How does a small helical protein grip a surface made mostly of loops, where acidic and basic side chains lie among exposed hydrophobic ones? It has to cover the greasy patches while giving a partner to each polar group it buries. That is the problem posed by this site on gamma-crystallin C, a structural protein of the eye lens.

The target sequence is: MGKITFYEDRGFQGRCYECSTDCPNLQTYFSRCNSIRVDSGCWMLYERPNYQGYQYFLRRGEYPDYQQWMGFNDSIRSCCLIPQQTASHRIRLYEREDHKGLTMEMSEDCSCLQDRFHSDEVRSLHVLEGCWILYELPNYRGRQYLLRPREYRRYQDWGAVNAKTGSFRRVVDLY

We start from a minibinder of 72 residues, which lays two helices against the site: GEEEKEERERRLEALEDELFRRYFELNKEIRRLIDEAEHNPEEKKRLENLEWALTKFYMKASDAIYELLRAQ

The predicted pose of the binder on its target:
Amino acid sequence: MGKITFYEDRGFQGRCYECSTDCPNLQTYFSRCNSIRVDSGCWMLYERPNYQGYQYFLRRGEYPDYQQWMGFNDSIRSCCLIPQQTASHRIRLYEREDHKGLTMEMSEDCSCLQDRFHSDEVRSLHVLEGCWILYELPNYRGRQYLLRPREYRRYQDWGAVNAKTGSFRRVVDLY
Amino acid sequence: GEEEKEERERRLEALEDELFRRYFELNKEIRRLIDEAEHNPEEKKRLENLEWALTKFYMKASDAIYELLRAQ
């Protein structure tokens, strides 16, 4: 179980709603989300109901406005509690679809993939251990995508609109 | 026709790709300036605000281009 509180207004003001687990539809509890407190767990938030639209990764902390989670707007309509992982994180990246081409394996956060992989694109990947967040741009910027332990044979499999990949972050609760 | 629609789509995809490449290079340069401003906290903060503004611009423009590609 986790603990996340959504607030309609900035600075933790206005109507609020607390979740402890997955919620496929937040629409009935508030009409906008402009600040968030995460007291426990790691969460993936979604712009639209049923885990659709923009995705935003939040760890424990306070987010006094939607820019703090790299949000495009104040729409949050679903959320999921990302499973707590035990000890290790491993991910394997591939230059081409279907796990082909140049490959690289990582076990730590990567703030600029191009420095190590010599490409700004990843066309397939295999999450071996733990959950990861893929970011379109370096330094954990741009569109975000939750990656669970499984194979992804093409970028559409993780919900992306292109293969652009700039950084990766492990899903860990750092408290 | 279909040929014109496909050509327009290719043009939009190329525009988004060019936008991404230019953003990436500009972001690298701003990051260097931030590193060079290590001992000037006020200048460093202003540069970080610039980096963030550029990132938001890219994200909004890229989103708009993909909306045009999906509109049909």

All structures and outcomes here are computed, and no experiment backs any verdict on binding. Each variant is made from the current lead, the best design so far, and is compared with it.

We begin with Phe20Ile, in the binder's first helix, where the phenylalanine rests against the target's Asp120, Leu137 and Lys164. The variant underperforms in silico. It has no reliable docked position, so we cannot read new contacts, but a shorter, branched side chain probably covers this patch less well than a flat ring.

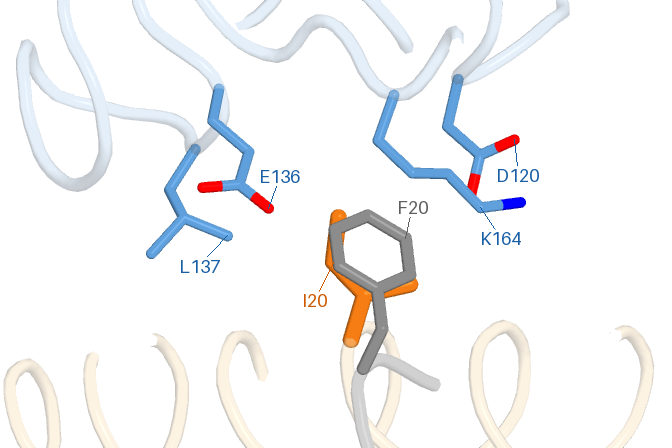
Phe20Ile near Asp120, Glu136, Leu137 and Lys164, with the old side chain in gray, the new one in orange and target residues in blue. The close-ups each come from a single predicted structure, whose polar contacts are dashed; some don't hold up in repeat predictions, and the text doesn't count them.

Next come Glu51Tyr and Arg70Met together, in the second helix. Glu51 forms a salt bridge with the target's Arg141, while Arg70 has no steady partner. The pair is predicted to weaken binding, and the binder's placement becomes uncertain. Losing the salt bridge is a plausible cause, though we cannot separate the two substitutions.

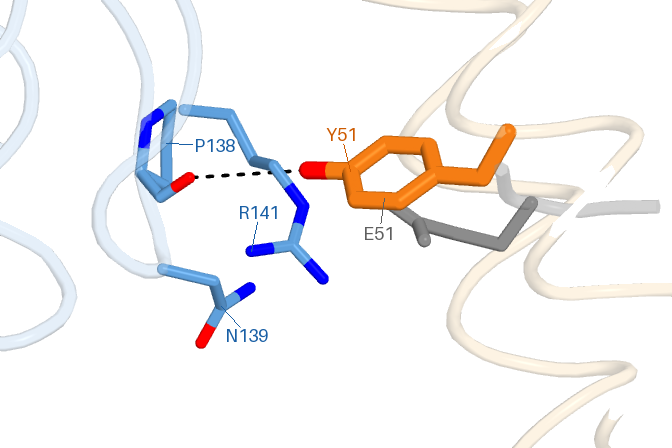
Glu51Tyr beside the target's Pro138, Asn139 and Arg141.

Further along that helix, Tyr66Ser replaces a binder tyrosine that lies against the target's Val161 and hydrogen-bonds to Asn162. In silico it underperforms, with no dependable arrangement of the complex. Serine keeps a hydroxyl, but presumably lacks the reach and surface to do either job.

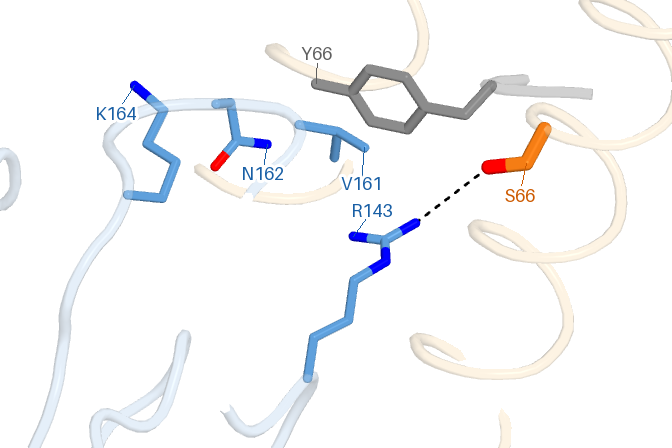
Tyr66Ser near the target's Arg143, Val161, Asn162 and Lys164.

With Trp52Tyr we change a large ring that touches the target's Gln67, Met70 and Arg141. This substitution is predicted to strengthen binding, and it gives us a new lead. The tyrosine keeps Gln67 and Met70, lets go of Arg141 and hydrogen-bonds to the backbone of Gly71. Nearby, the binder's Asn49 gains a hydrogen bond to Gln67. The likely advantage is a ring that also satisfies an exposed piece of loop backbone.

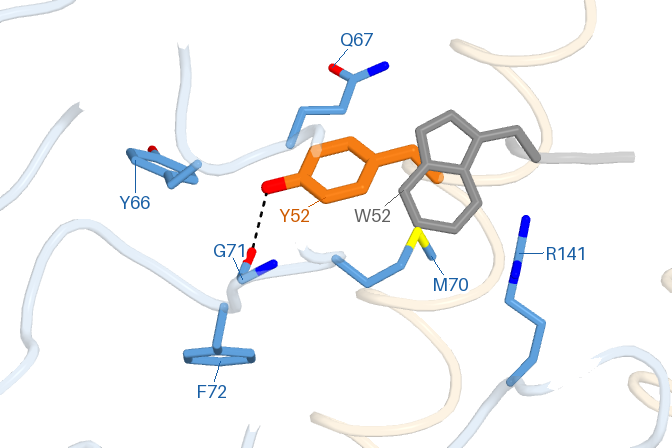
Trp52Tyr among the target's Gln67, Met70, Gly71, Phe72 and Arg141.

Tyr52Ile now puts an aliphatic side chain in place of that ring, with its contacts to Gln67, Met70 and Gly71. The variant underperforms the current lead in silico and cannot be placed with confidence. Isoleucine has no group to bond with the backbone, which suggests that hydrophobicity alone is insufficient here.

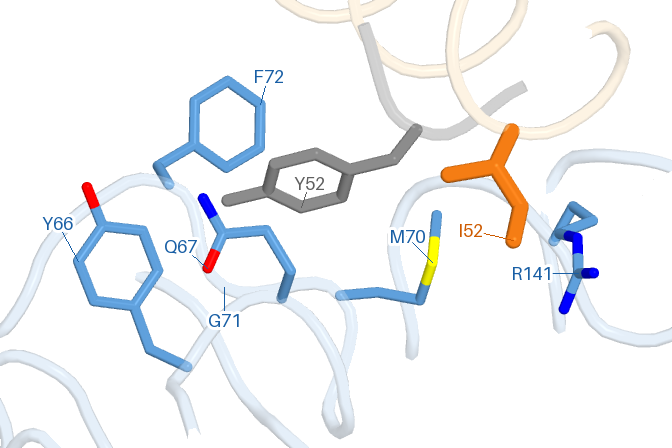
Tyr52Ile facing the target's Gln67, Met70, Gly71 and Phe72.

Tyr52Lys exchanges the same tyrosine, and the same contacts, for a flexible, charged chain. Binding is predicted to weaken sharply, and no trustworthy complex emerges. Lysine can donate hydrogen bonds, but it offers no flat face and may bring positive charge too close to the target's Arg141.

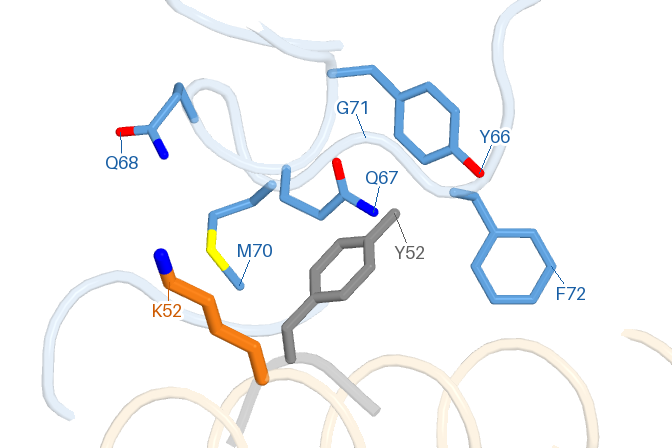
Tyr52Lys facing the target's Gln67, Gln68, Met70, Gly71 and Phe72.

Back at the binder's position 66, Tyr66Pro replaces the ring that contacts Val161 and bonds to Asn162. The prediction is weaker binding. Proline only grazes Val161, and far away the binder's Glu16 loses its salt bridge to the target's Lys164. Besides removing the ring and hydroxyl, proline probably disturbs the helix and shifts how the binder sits.

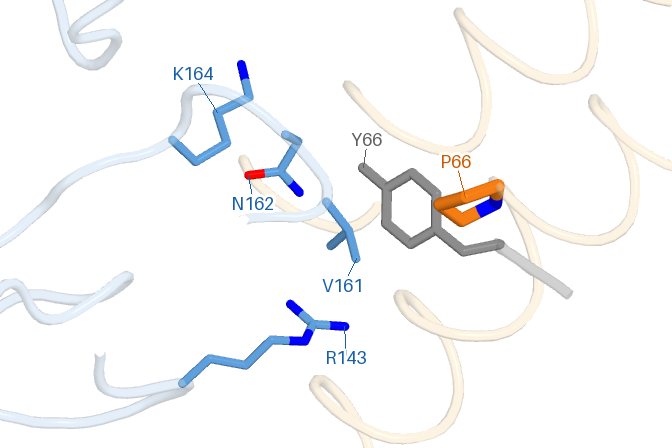
Tyr66Pro near the target's Arg143, Val161, Asn162 and Lys164.

Lys60Arg swaps one positive side chain for another, where the binder's lysine leans on the target's Phe72. The variant performs about the same in silico, so the lead stays. Arginine hardly reaches Phe72, and the binder's Phe20 and Tyr66 lose some packing, yet these changes seem to matter little.

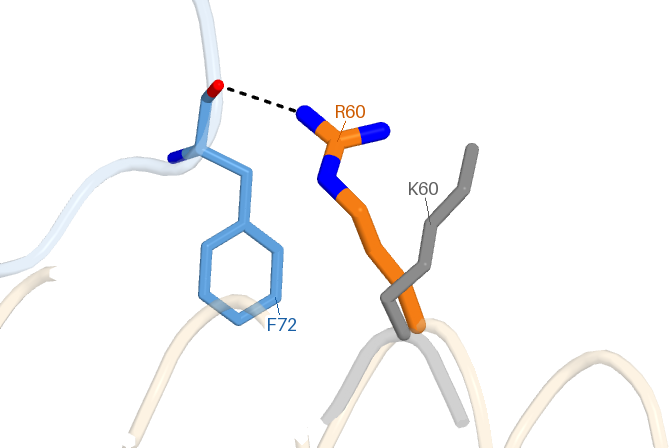
Lys60Arg beside the target's Phe72.

Tyr66Trp tries a larger aromatic group in place of the binder tyrosine that engages Val161 and Asn162. It underperforms in silico. Tryptophan still meets Val161, but both the packing and the hydrogen bond with Asn162 are gone. Taken with serine and proline, this suggests that the position needs a hydroxyl held out at the length of a tyrosine.

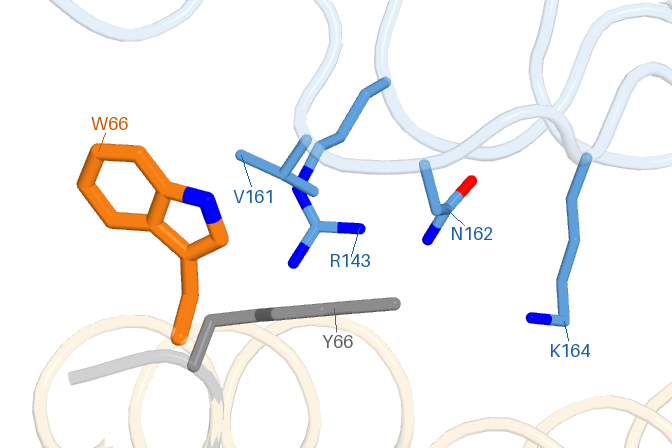
Tyr66Trp near the target's Arg143, Val161, Asn162 and Lys164.

Lys60Met removes the charge from the binder side chain next to Phe72. Predicted binding is essentially unchanged, and we keep the lysine. Methionine makes the same contact, so a positive charge appears unnecessary here.

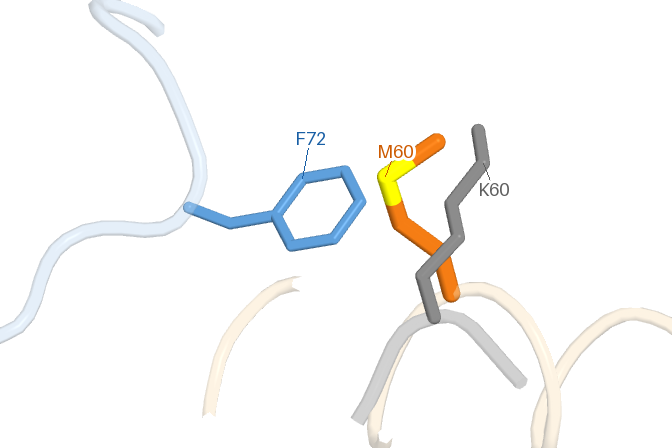
Lys60Met beside the target's Phe72.

Now take Glu51Ser with Asp63Ala. In the current lead, Glu51 lies along the target's Arg141 and pairs with its charge, while Asp63 forms a salt bridge with Arg143 and a hydrogen bond with Tyr54. This variant underperforms by a wide margin in silico, and its docking is unresolved. Stripping the acidic partners from both arginines is the likely reason, although each substitution's share is unknown.

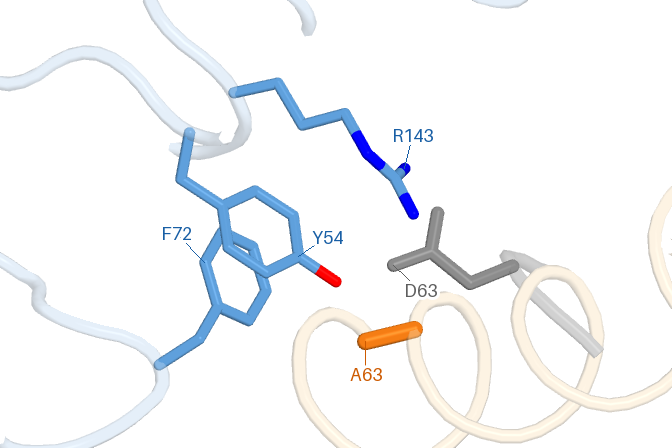
Asp63Ala near the target's Tyr54, Phe72 and Arg143.

Another pairing is Glu16Gln with Tyr52Ile. Glu16 bridges to the target's Lys164 but also sits near the like charge of Glu136, and Tyr52 holds Gln67, Met70 and the Gly71 backbone. Together they are predicted to weaken binding, again without a reliable placement. Since Tyr52Ile underperforms by itself, we learn little about Glu16Gln.

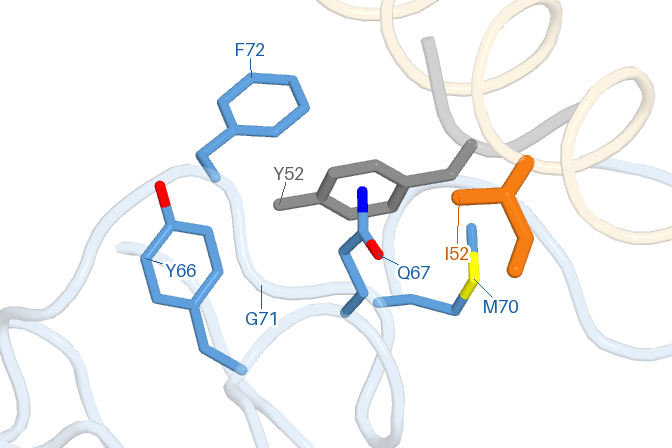
Tyr52Ile facing the target's Tyr66, Gln67, Met70, Gly71 and Phe72.

In the first helix, Phe20Tyr and Phe24Leu change neighbouring rings. Phe20 touches the target's Asp120, Leu137 and Lys164, and Phe24 touches Gln114 and Pro138. The variant far outperforms the current lead in silico, and both substitutions are carried forward. Tyr20 retains the old contacts and adds a hydrogen bond to Asp120, while Leu24 keeps Pro138 and gives up Gln114. A hydroxyl for the carboxylate is an appealing explanation, and would fit isoleucine's earlier result, but the smaller leucine may also help the helix settle. Neither is tested alone.

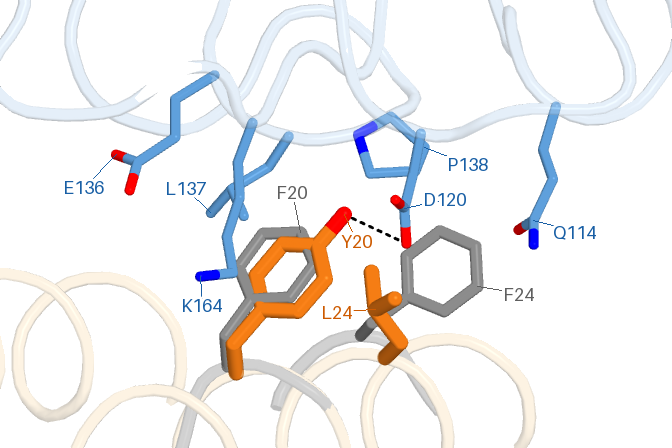
Phe20Tyr and Phe24Leu near the target's Gln114, Asp120, Leu137, Pro138 and Lys164.

Glu51Pro alters only the binder glutamate that pairs with Arg141. The result is a large predicted weakening of binding. Proline makes just marginal contact with the arginine. The binder's Asn49 loses its bond to Gln67, and new hydrogen bonds from the first helix to Glu136 and Asn139 do not compensate. Every variant lacking Glu51 has underperformed, which points to the salt bridge, though proline may also distort the helix.

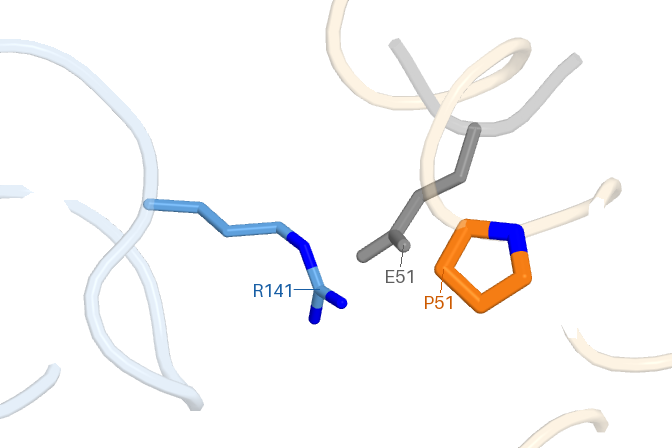
Glu51Pro beside the target's Arg141.

Asn49Asp turns an amide into an acid, where the binder hydrogen-bonds to the target's Gln67. In silico the variant is about level with the current lead, and it is not adopted. Aspartate preserves the bond, presumably because either side chain can accept one from glutamine.

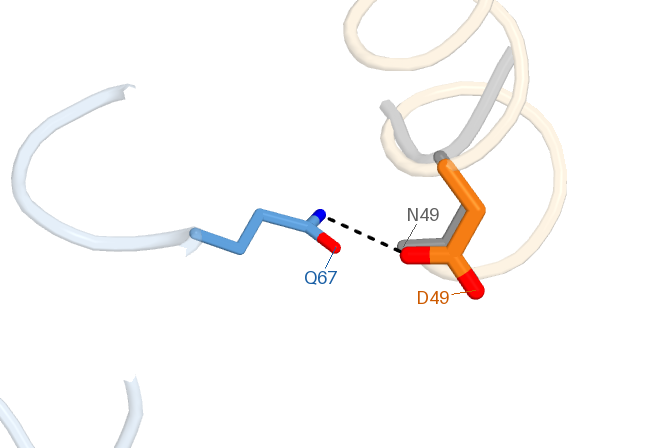
Asn49Asp beside the target's Gln67.

Thr55Asp introduces an acid where the binder's threonine touches the target's Met70 and Arg141. It is predicted to strengthen binding and becomes the lead. Asp55 forms a salt bridge with Arg141 alongside Glu51, and contacts Met70 and Phe72. The binder's Tyr52 trades Met70 for Phe72, while its Lys56 loses a bond to the Phe72 backbone. Fuller neutralization of the arginine probably outweighs that loss.

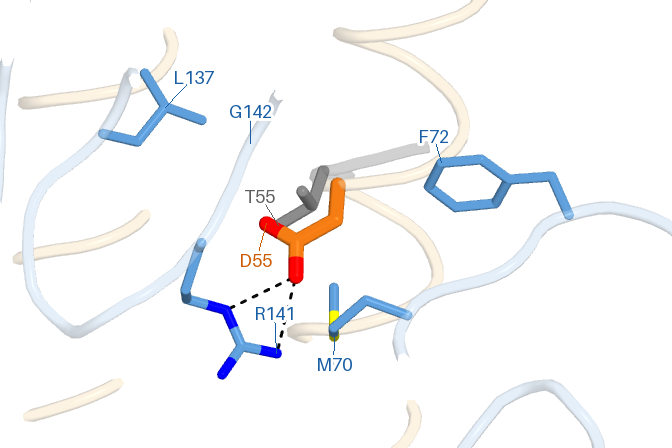
Thr55Asp among the target's Met70, Phe72, Leu137, Arg141 and Gly142.

That variant is the best design overall. It carries Phe20Tyr, Phe24Leu, Trp52Tyr and Thr55Asp, has a confidently predicted interface, and far outperforms the starting design in silico.

Its sequence is: GEEEKEERERRLEALEDELYRRYLELNKEIRRLIDEAEHNPEEKKRLENLEYALDKFYMKASDAIYELLRAQ

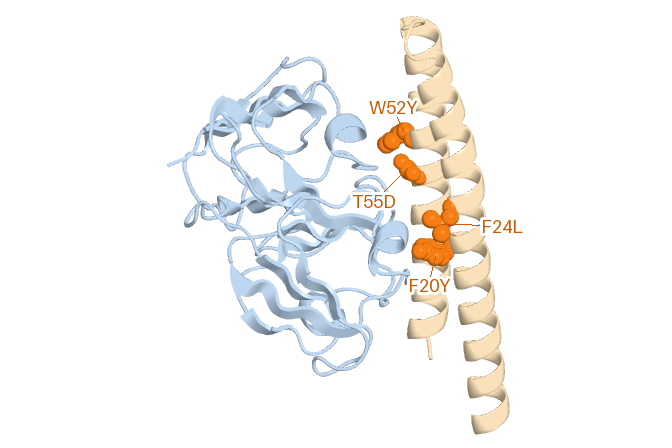
The final complex, with the target in pale blue, the binder in pale orange and the side chains that differ from the start as orange spheres.

So what does this target want? The predictions favor tyrosines that cover surface and make a hydrogen bond at once: binder position 52 for the Gly71 backbone, position 66 for Val161 and Asn162, and position 20 for Leu137 and Asp120, this last supported only in combination with leucine at 24. They also favor acids facing the target's arginines, at binder positions 51 and 55 for Arg141 and, on less direct evidence, at 63 for Arg143. The binder's Tyr58, Met59 and Ser62 line the middle of the interface but remain untested.

There is more freedom at position 49, which accepts asparagine or aspartate, and at 60, which accepts lysine, arginine or methionine. The predictions argue against removing the acids that meet the arginines, placing proline in the second helix, or replacing the key tyrosines with aliphatic, small or positively charged side chains. Extra bulk is no substitute either, since at both 52 and 66 tyrosine outperforms tryptophan in silico.